# Side-chain swaps in a nanobody against a DUF211 protein

Target, a DUF211 domain-containing protein from the TACK group: MSSRGTVIKKVVLDVLKPLEPSIIEMASRLASISHVNNVIITSVEIDRSTESVKISIEGDDIDMDKIKTAIEELGAVIHSVDEVTSAKRKKTLT

Starting nanobody (VHH): QVQLVESGGGLVQVGGSLRLSCVVSGSVSNLGAMGWYRQAPGKRREMVADILSSGRTYYAGSVKGRFTISRDNAKKTSYLQMNNVKPEDTGVYYCRLLSRREYWGQGTQVTVSS

Here is the predicted structure of the unmutated complex.
């Protein structure tokens, strides 16, 4: 069994959000999630109702279920996962 | 106020086709993004398809190539054409409007039978 596993170090998401909350508030909320170290949100397209953003999340063991839940709780939807960085879990030996 | 009404749900045989419609009524200054979500018993609601005001479309991997979303802005309507349906497509289908906020319809049942 490969329980030694891998961890997700980075994801880049294509996300559609309502105009509120702002990208400032969204970045703060995502950065507060455990194992997230920093969040970059880039506004790609904005109209009178919605905003398409690119969200880059970096961390040491990213929990995609928590990320998805947080995004959905803000009224947003993930349209695609555009980039993923996975790495071997280096510190864990059994 | 703003209401979303789905129609076109029902029973469909495996491999068959079904077309869902969602009409937005009420005062909405911008339609924004229109989408379809579904929820099977015991599962989380999942995105099926989304169409932005620009016309750009997105699909869940499980439906890509089989389902097509479209919109008619003059009629304030989105459509989900479901082709080659499978048993796993069974669920309640909700339309969603993302404008200044999100709006949801009441849902329409789609049941795929063999």
């Amino acid at each position: 069994m490969s329980s030694r596993g891998t961890v997700i170090k980075k994801v880049v998401l294509d996300v559609l959000k309502p105009l509120e909350p702002s990208i400032i508030e969204m970045a703060s909320r995502l950065a507060s999630i455990s194992h997230v170290n920093n969040v970059i949100i880039t506004s790609v397209e904005i109209d009178r109702s919605t905003e398409s953003v690119k969200i880059s999340i970096e961390g040491d063991d990213i929990d995609m279920d928590k990320i998805k839940t947080a995004i959905e709780e803000l009224g947003a939807v993930i349209h695609s996962v555009d980039e993923v960085t996975s790495a071997k879990r280096k510190k864990t030996l059994t | 106020q703003v209401q979303l009404v789905e129609s076109g749900g029902g029973l469909v045989q495996v491999g068959g086709s079904l077309r869902l419609s969602c009409v937005v009524s009420g005062s909405v200054s911008n339609l924004g993004a229109m989408g379809w979500y579904r929820q099977a018993p015991g599962k989380r609601r999942e995105m099926v398809a989304d169409i932005l005001s620009s016309g750009r479309t997105y699909y869940a991997g499980s439906v890509k190539g089989r389902f097509t979303i479209s919109r008619d802005n003059a009629k304030k309507t989105s459509y989900l054409q479901m082709n080659n349906v499978k048993p796993e497509d069974t669920g309640v289908y909700y339309c969603r409007l993302l404008s200044r906020r999100e709006y949801w319809g009441q849902g329409t049942q789609v049941t795929v039978s063999s």

The site centered on the target's strand residues Leu16, Pro18, Asp47, Thr50, Val77 and His79, bordered by loop residues Arg48, Ser49 and Gly75. The starting binder reached it with all three CDR loops and part of its framework. Residues are numbered sequentially along each chain, without an antibody numbering scheme.

All structures and binding effects described here were computed, and none was measured. A script chose the swaps, and each candidate was compared with the parent sequence, the best design up to that point.

## A33Q, S54N and Y58G

In the binder, Ala33 of CDR1 grazed target Leu16 and Thr50, while in CDR2 Ser54 grazed target Glu45 and Tyr58 rested against target His79. Swapping all three was predicted to weaken binding greatly, and the starting sequence was kept. No reliable complex emerged. Crowding by glutamine or loss of the aromatic ring could have been responsible, but the effects were not separable.

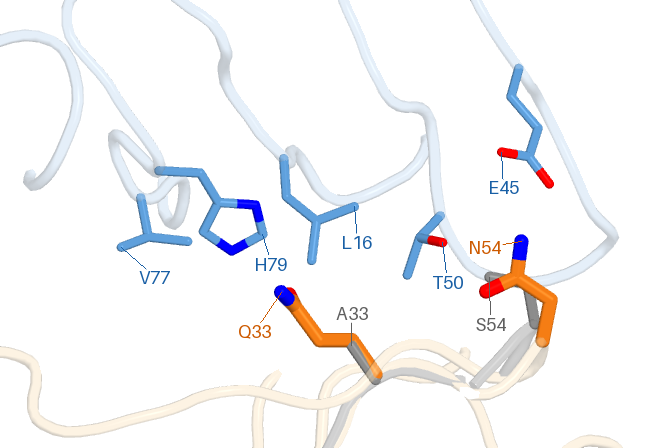
A33Q and S54N, overlaid on the parent's pose near target Leu16, Glu45 and Thr50, with old side chains gray, new ones orange and target residues blue. Throughout, dashed lines are the polar contacts of just the one model drawn; some don't hold up in repeat predictions, and the text doesn't count them.

## E102Q

Binder Glu102, in CDR3, made only marginal contact with target Gly75. Its swap to glutamine left predicted binding about the same and was not kept. The neutral amide stayed just as peripheral. Elsewhere, binder Leu98 gained contact with target Lys17, while binder Ser99 lost its hydrogen bond to target Ser49.

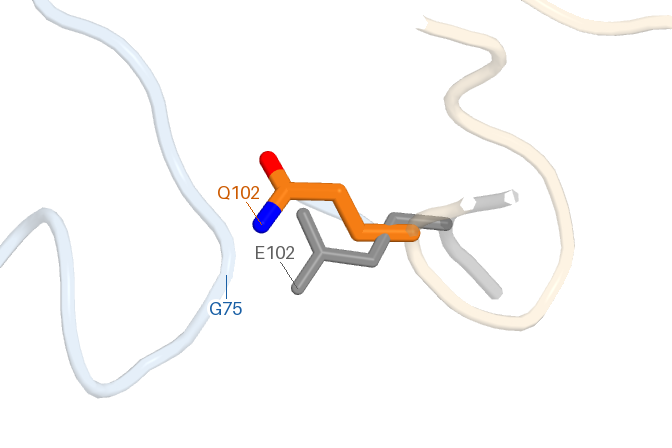
E102Q beside target Gly75.

## N30S, A33V and S53K

Binder Asn30 lay against target Arg48, binder Ala33 sat near target Leu16 and Thr50, and binder Ser53 hydrogen-bonded to target Asp47. The triple swap was strongly disfavored by the calculation and dropped. The candidate could not be placed with confidence. Although lysine complements aspartate in charge, it may have been too long to replace serine's close hydrogen bond; either other swap could also have done harm.

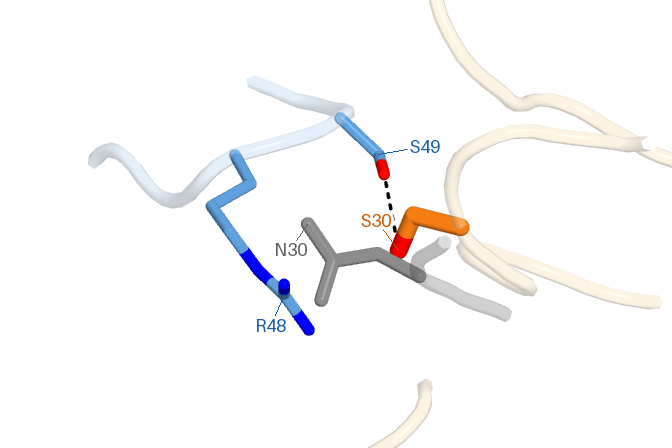
N30S with target Arg48 and Ser49.

## S54H

Histidine replaced binder Ser54, which only brushed target Glu45. The swap was computed to be roughly neutral, so the parent sequence stood. His54 formed a hydrogen bond to that glutamate, and binder Leu98 picked up target Lys17. A new polar contact may do little more than repay the cost of displacing water.

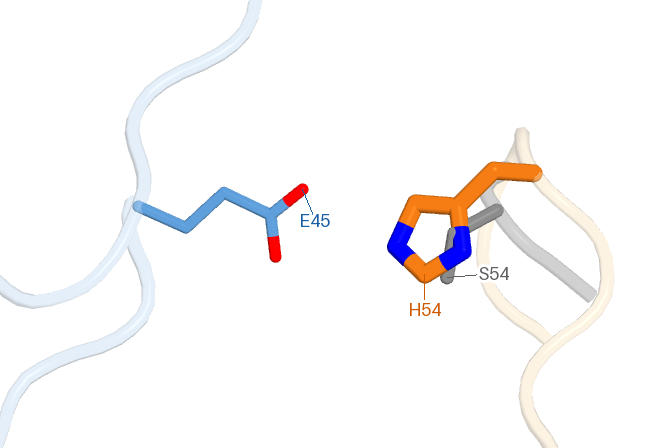
S54H beside target Glu45.

## Y58D

The ring of binder Tyr58, which leaned on target His79, was exchanged for aspartate. This candidate was predicted to bind more weakly and was discarded. Its binding geometry was uncertain, but a short, charged side chain probably could not supply the broad surface that a ring offers to histidine.

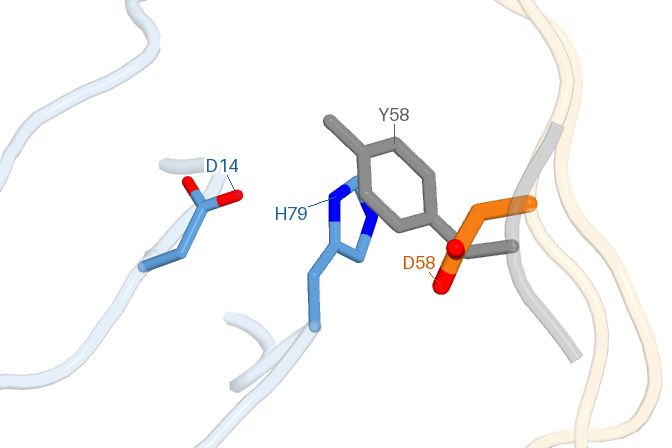
Y58D with target Asp14 and His79.

## R100Y

Binder Arg100, in CDR3, lightly touched target Pro18 and Ser49. With tyrosine there, the candidate was predicted to bind about as well, and arginine was retained. The ring only skimmed the same residues and target Arg48, apparently finding no snug surface. Binder Leu98 gained target Lys17, and binder Ser99 lost its bond to target Ser49.

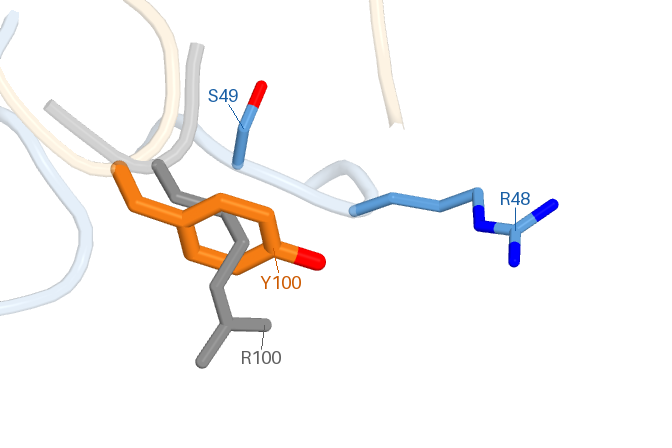
R100Y near target Arg48 and Ser49.

## D50L

Binder Asp50, in CDR2, both lay against target His79 and hydrogen-bonded to it. The swap to leucine was computed to be unfavorable and was not adopted. No dependable pose was found. Leucine has a similar branched shape but no polar side-chain atoms, which suggested that the hydrogen bond mattered.

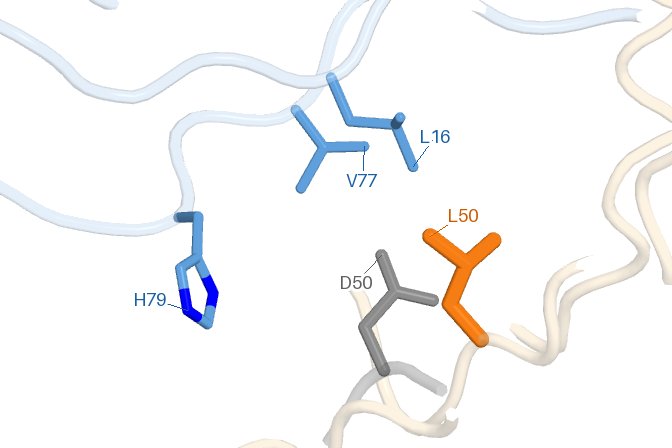
D50L among target Leu16, Val77 and His79.

## L98F

Binder Leu98, in CDR3, sat on target Leu16, Pro18 and Thr50. With phenylalanine in its place, the candidate was predicted to bind more tightly and became the parent sequence.

Phe98 kept those contacts and added target Lys17 and Val77. CDR1 also adjusted: binder Ala33 settled against target Thr50 with a backbone hydrogen bond, and binder Asn30 traded its contact with target Arg48 for a backbone hydrogen bond to target Ser49. Binder Ser99 lost its own bond to that serine. The ring plausibly suited this largely nonpolar patch, though the gain may have reflected how the loops settled more than side-chain size.

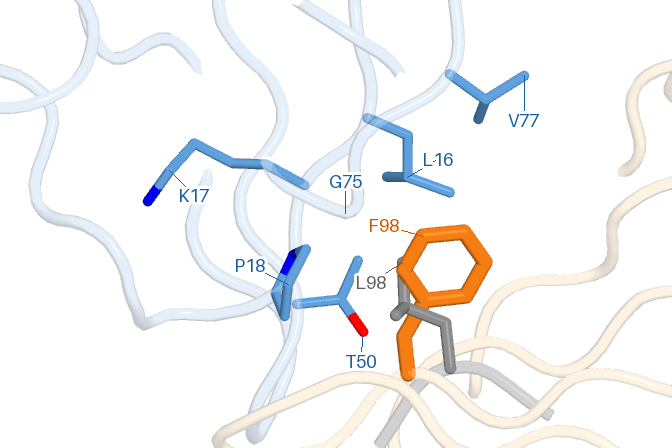
L98F with target Leu16, Lys17, Pro18, Thr50 and Val77.

## R100G

In the new parent sequence, binder Arg100 lay against target Glu20, forming a salt bridge and a hydrogen bond between backbones. Swapping it for glycine was predicted to weaken binding, so arginine stayed. Gly100 made a backbone hydrogen bond to target Ser49 instead. Binder Asn30 returned to target Arg48, while binder Ala33 and Ser54 lost their bonds to target Thr50 and Asp47, respectively. Losing the charge pair was a likely cause, perhaps compounded by a looser loop.

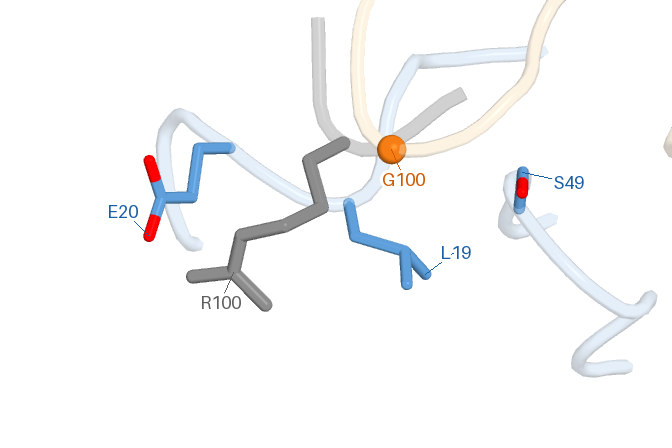
R100G near target Leu19, Glu20 and Ser49.

## R100H

Binder Arg100, paired with target Glu20, was next swapped for histidine. The candidate was predicted to bind worse and was set aside. His100 preserved the hydrogen bond between backbones but lost the salt bridge and close packing. This pointed to arginine's long, charged side chain as useful once it engaged the glutamate, which it had not when tyrosine was tried.

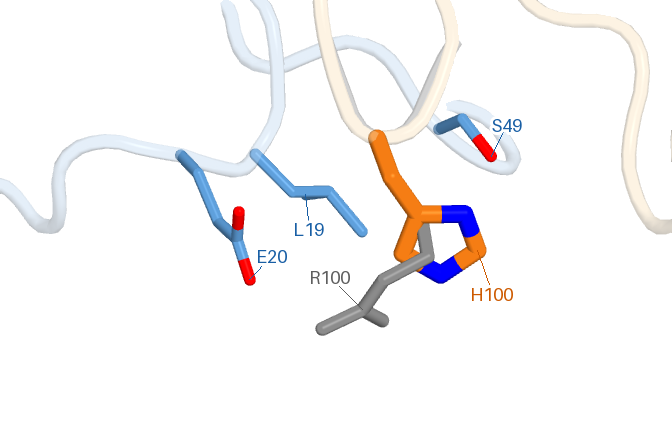
R100H near target Leu19, Glu20 and Ser49.

## A33S

Binder Ala33 now rested on target Thr50 and hydrogen-bonded to it through the backbone. The swap to serine was computed to be highly unfavorable, and alanine was kept. The complex could not be modelled reliably. Serine adds only a hydroxyl, so the position probably had little room or offered no partner for a polar group.

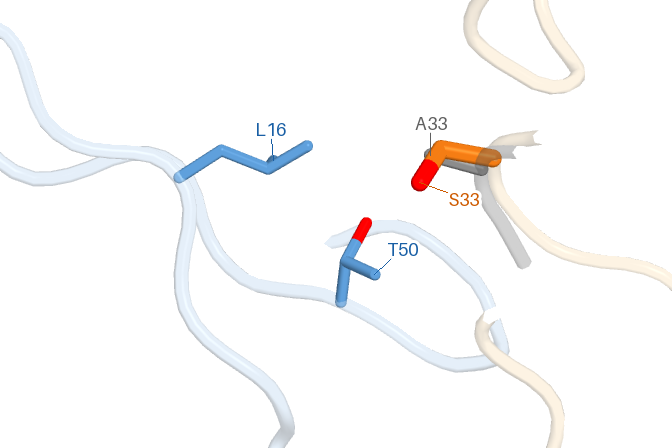
A33S with target Leu16 and Thr50.

## G32V

Binder Gly32, in CDR1, skirted the target stretch from Asp47 to Thr50. With valine there, the candidate was predicted to bind far more weakly and was dropped. It had no well-defined placement. A branched side chain may have collided with the target loop or prevented a backbone shape available to glycine.

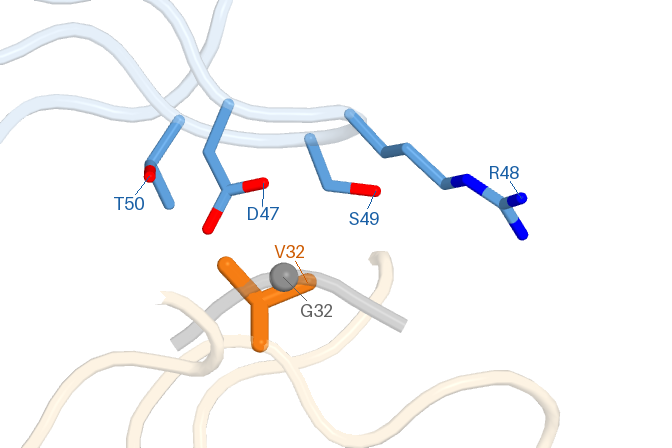
G32V beside target Asp47, Arg48, Ser49 and Thr50.

## L52N

Binder Leu52, in CDR2, made a nonpolar contact with target Leu16. Asparagine was strongly disfavored by the calculation, leaving the parent sequence unchanged. No trustworthy pose resulted. The two side chains are similar in size, so the likely problem was placing a polar amide against a hydrocarbon surface.

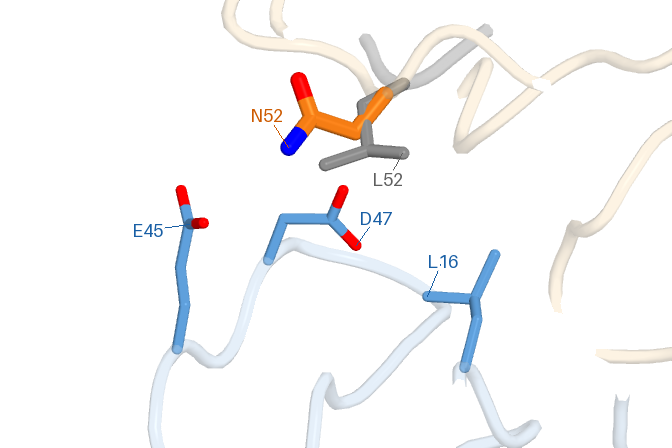
L52N with target Leu16, Glu45 and Asp47.

## D50N, F98L and S99G

Binder Asp50 touched target Leu16 and bonded to target His79, binder Phe98 covered the patch around target Leu16, and binder Ser99 brushed target Pro18, Leu19 and Ser49. The candidate with all three swapped was predicted to bind much worse and was rejected. Its contacts could not be read with confidence. Undoing L98F, removing the aspartate's charge and loosening CDR3 might each have contributed.

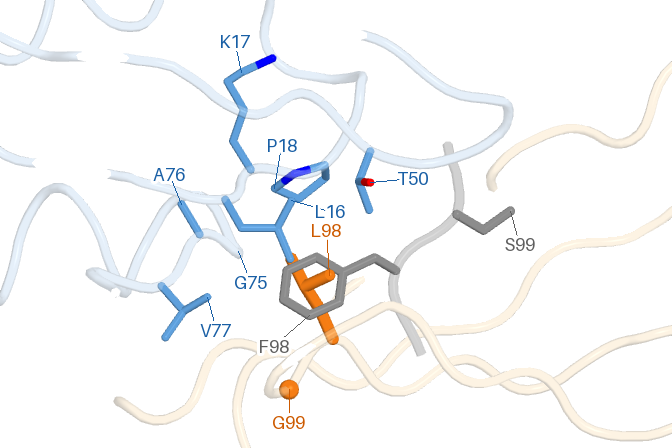
F98L and S99G near target Leu16, Pro18, Thr50 and Val77.

## F98T

Binder Phe98 spanned target Leu16, Lys17, Pro18, Thr50 and Val77. The swap to threonine made little difference to predicted binding, and phenylalanine was retained. Thr98 reached only target Leu16 and Pro18, and the CDR1 contacts gained with L98F disappeared. Binder Arg96 and Arg100 moved against target Val77 and Ser49, respectively, perhaps compensating. A large ring was evidently not required, and the contacts did not fully explain why threonine matched it when leucine had not.

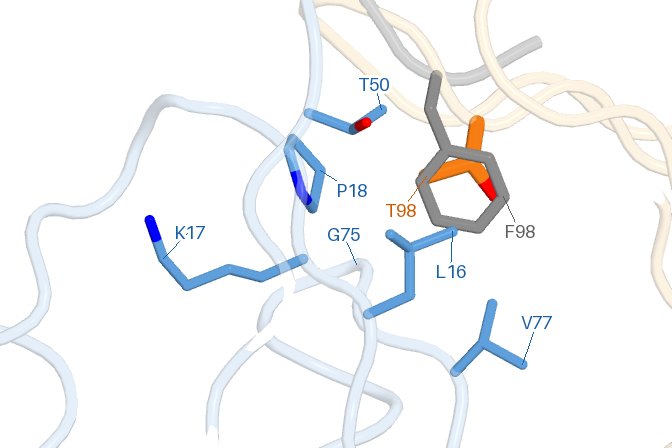
F98T with target Leu16, Lys17, Pro18, Thr50 and Val77.

## S54D

Binder Ser54 made a backbone hydrogen bond to target Asp47 in this parent sequence. Aspartate was computed to be about neutral and was not carried forward. It put a negative charge near target Glu45, and binder Ser53 lost its backbone bond to target Asp47. Binder Arg56, however, formed a salt bridge with the same glutamate, which may have offset those costs.

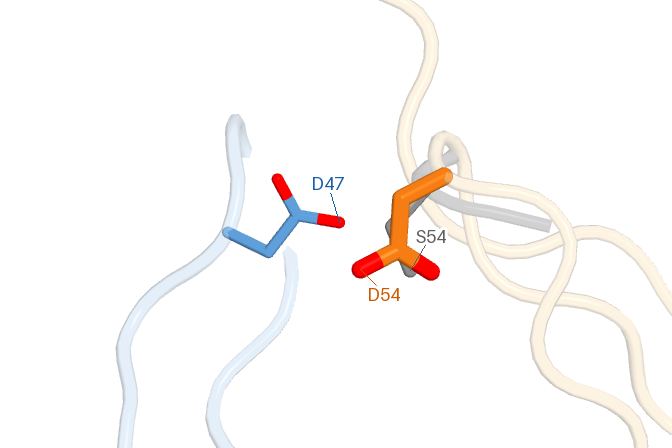
S54D beside target Asp47.

## N30Q, Y58F and R101E

Binder Asn30 had a backbone hydrogen bond to target Ser49, binder Tyr58 lay on target His79, and binder Arg101 grazed target Pro18. Together, the three swaps were predicted to strengthen binding, and all entered the parent sequence.

Gln30 rested against target Arg48, Phe58 kept the ring contact with target His79, and Glu101 had no persistent target partner. Binder Met47 also reached the histidine, and binder Arg56 paired with target Glu45. Binder Ala33 lost its hold on target Thr50, as did binder Phe98 on target Pro18. The tyrosine hydroxyl appeared dispensable, but no single swap could be credited with the gain.

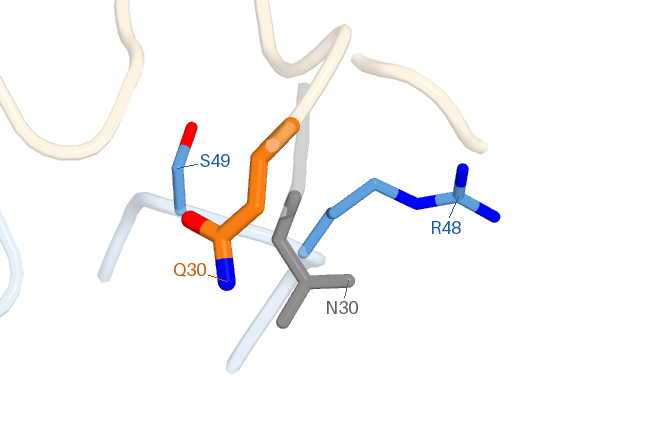
N30Q with target Arg48 and Ser49.

## S53K, F58Y and F98L

Binder Ser53 hydrogen-bonded to target Asp47 through both backbone and side chain, and binder Phe58 touched target His79. Binder Phe98 lay on target Leu16 and Thr50, with a backbone bond to target Ser49. The combined swaps were computed to be very unfavorable and were discarded. No convincing complex formed. Two swaps restored starting residues, which cast suspicion on lysine, present in an earlier disfavored candidate too, but S53K was never tested alone.

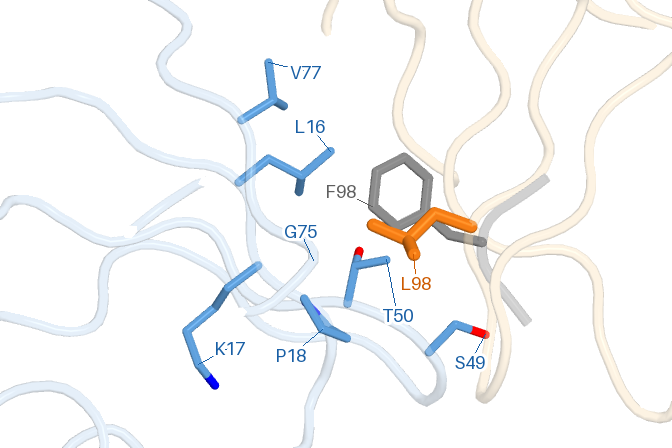
F98L near target Leu16, Pro18, Ser49 and Thr50.

## E102Q on the later parent sequence

Binder Glu102 had no lasting contact with the target at this stage. With glutamine there, the candidate was predicted to bind better and became the parent sequence. Gln102 lay against target Pro18, where a neutral amide is probably easier to accommodate than a carboxylate. The same swap had been neutral in the starting sequence, so the intervening swaps, which included neighboring R101E, may have repositioned CDR3 or altered its charge balance.

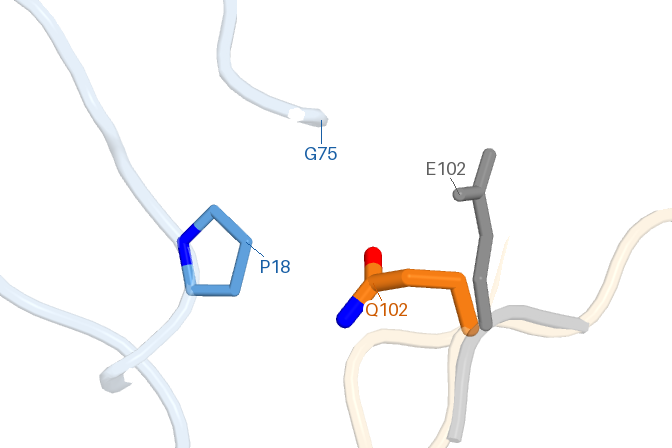
E102Q with target Pro18 and Gly75.

## The design with N30Q, Y58F, L98F, R101E and E102Q

Best sequence overall: QVQLVESGGGLVQVGGSLRLSCVVSGSVSQLGAMGWYRQAPGKRREMVADILSSGRTFYAGSVKGRFTISRDNAKKTSYLQMNNVKPEDTGVYYCRLFSREQYWGQGTQVTVSS

This design was predicted to bind far better than the starting nanobody, and its interface was modelled with confidence.

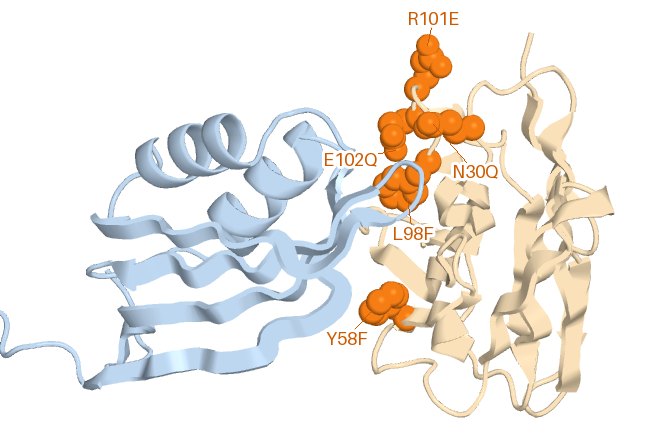
The whole final complex, with the target pale blue, the binder pale orange and the side chains that differ from the start as orange spheres.

## What the predictions favored for this target

The predictions favored nonpolar cover for target Leu16, Pro18 and Thr50. Binder Leu52 and Phe98 supplied it, although threonine did about as well at 98, and neutral Gln102 helped once the other swaps were present. At target His79, they favored binder Asp50 for hydrogen bonding and an aromatic ring at 58. Binder framework residues Tyr37 and Met47 covered target Val77, and binder Arg96 bonded to the backbone of target Gly75, though none of these three was varied.

On the polar side, the final model paired binder Ser53 and the backbone of Ser54 with target Asp47, binder Arg56 with target Glu45, and binder Gln30 with target Arg48 and Ser49. Small residues, Gly32 and Ala33, were favored where CDR1 approached that loop.

In the binder, the calculations argued against added bulk at 32, a hydroxyl at 33, a polar amide at 52, leucine at 50 and aspartate at 58, and less certainly against lysine at 53. They also favored keeping Arg100 when it paired with target Glu20. Binder position 54 tolerated both histidine and aspartate, with no predicted gain from either.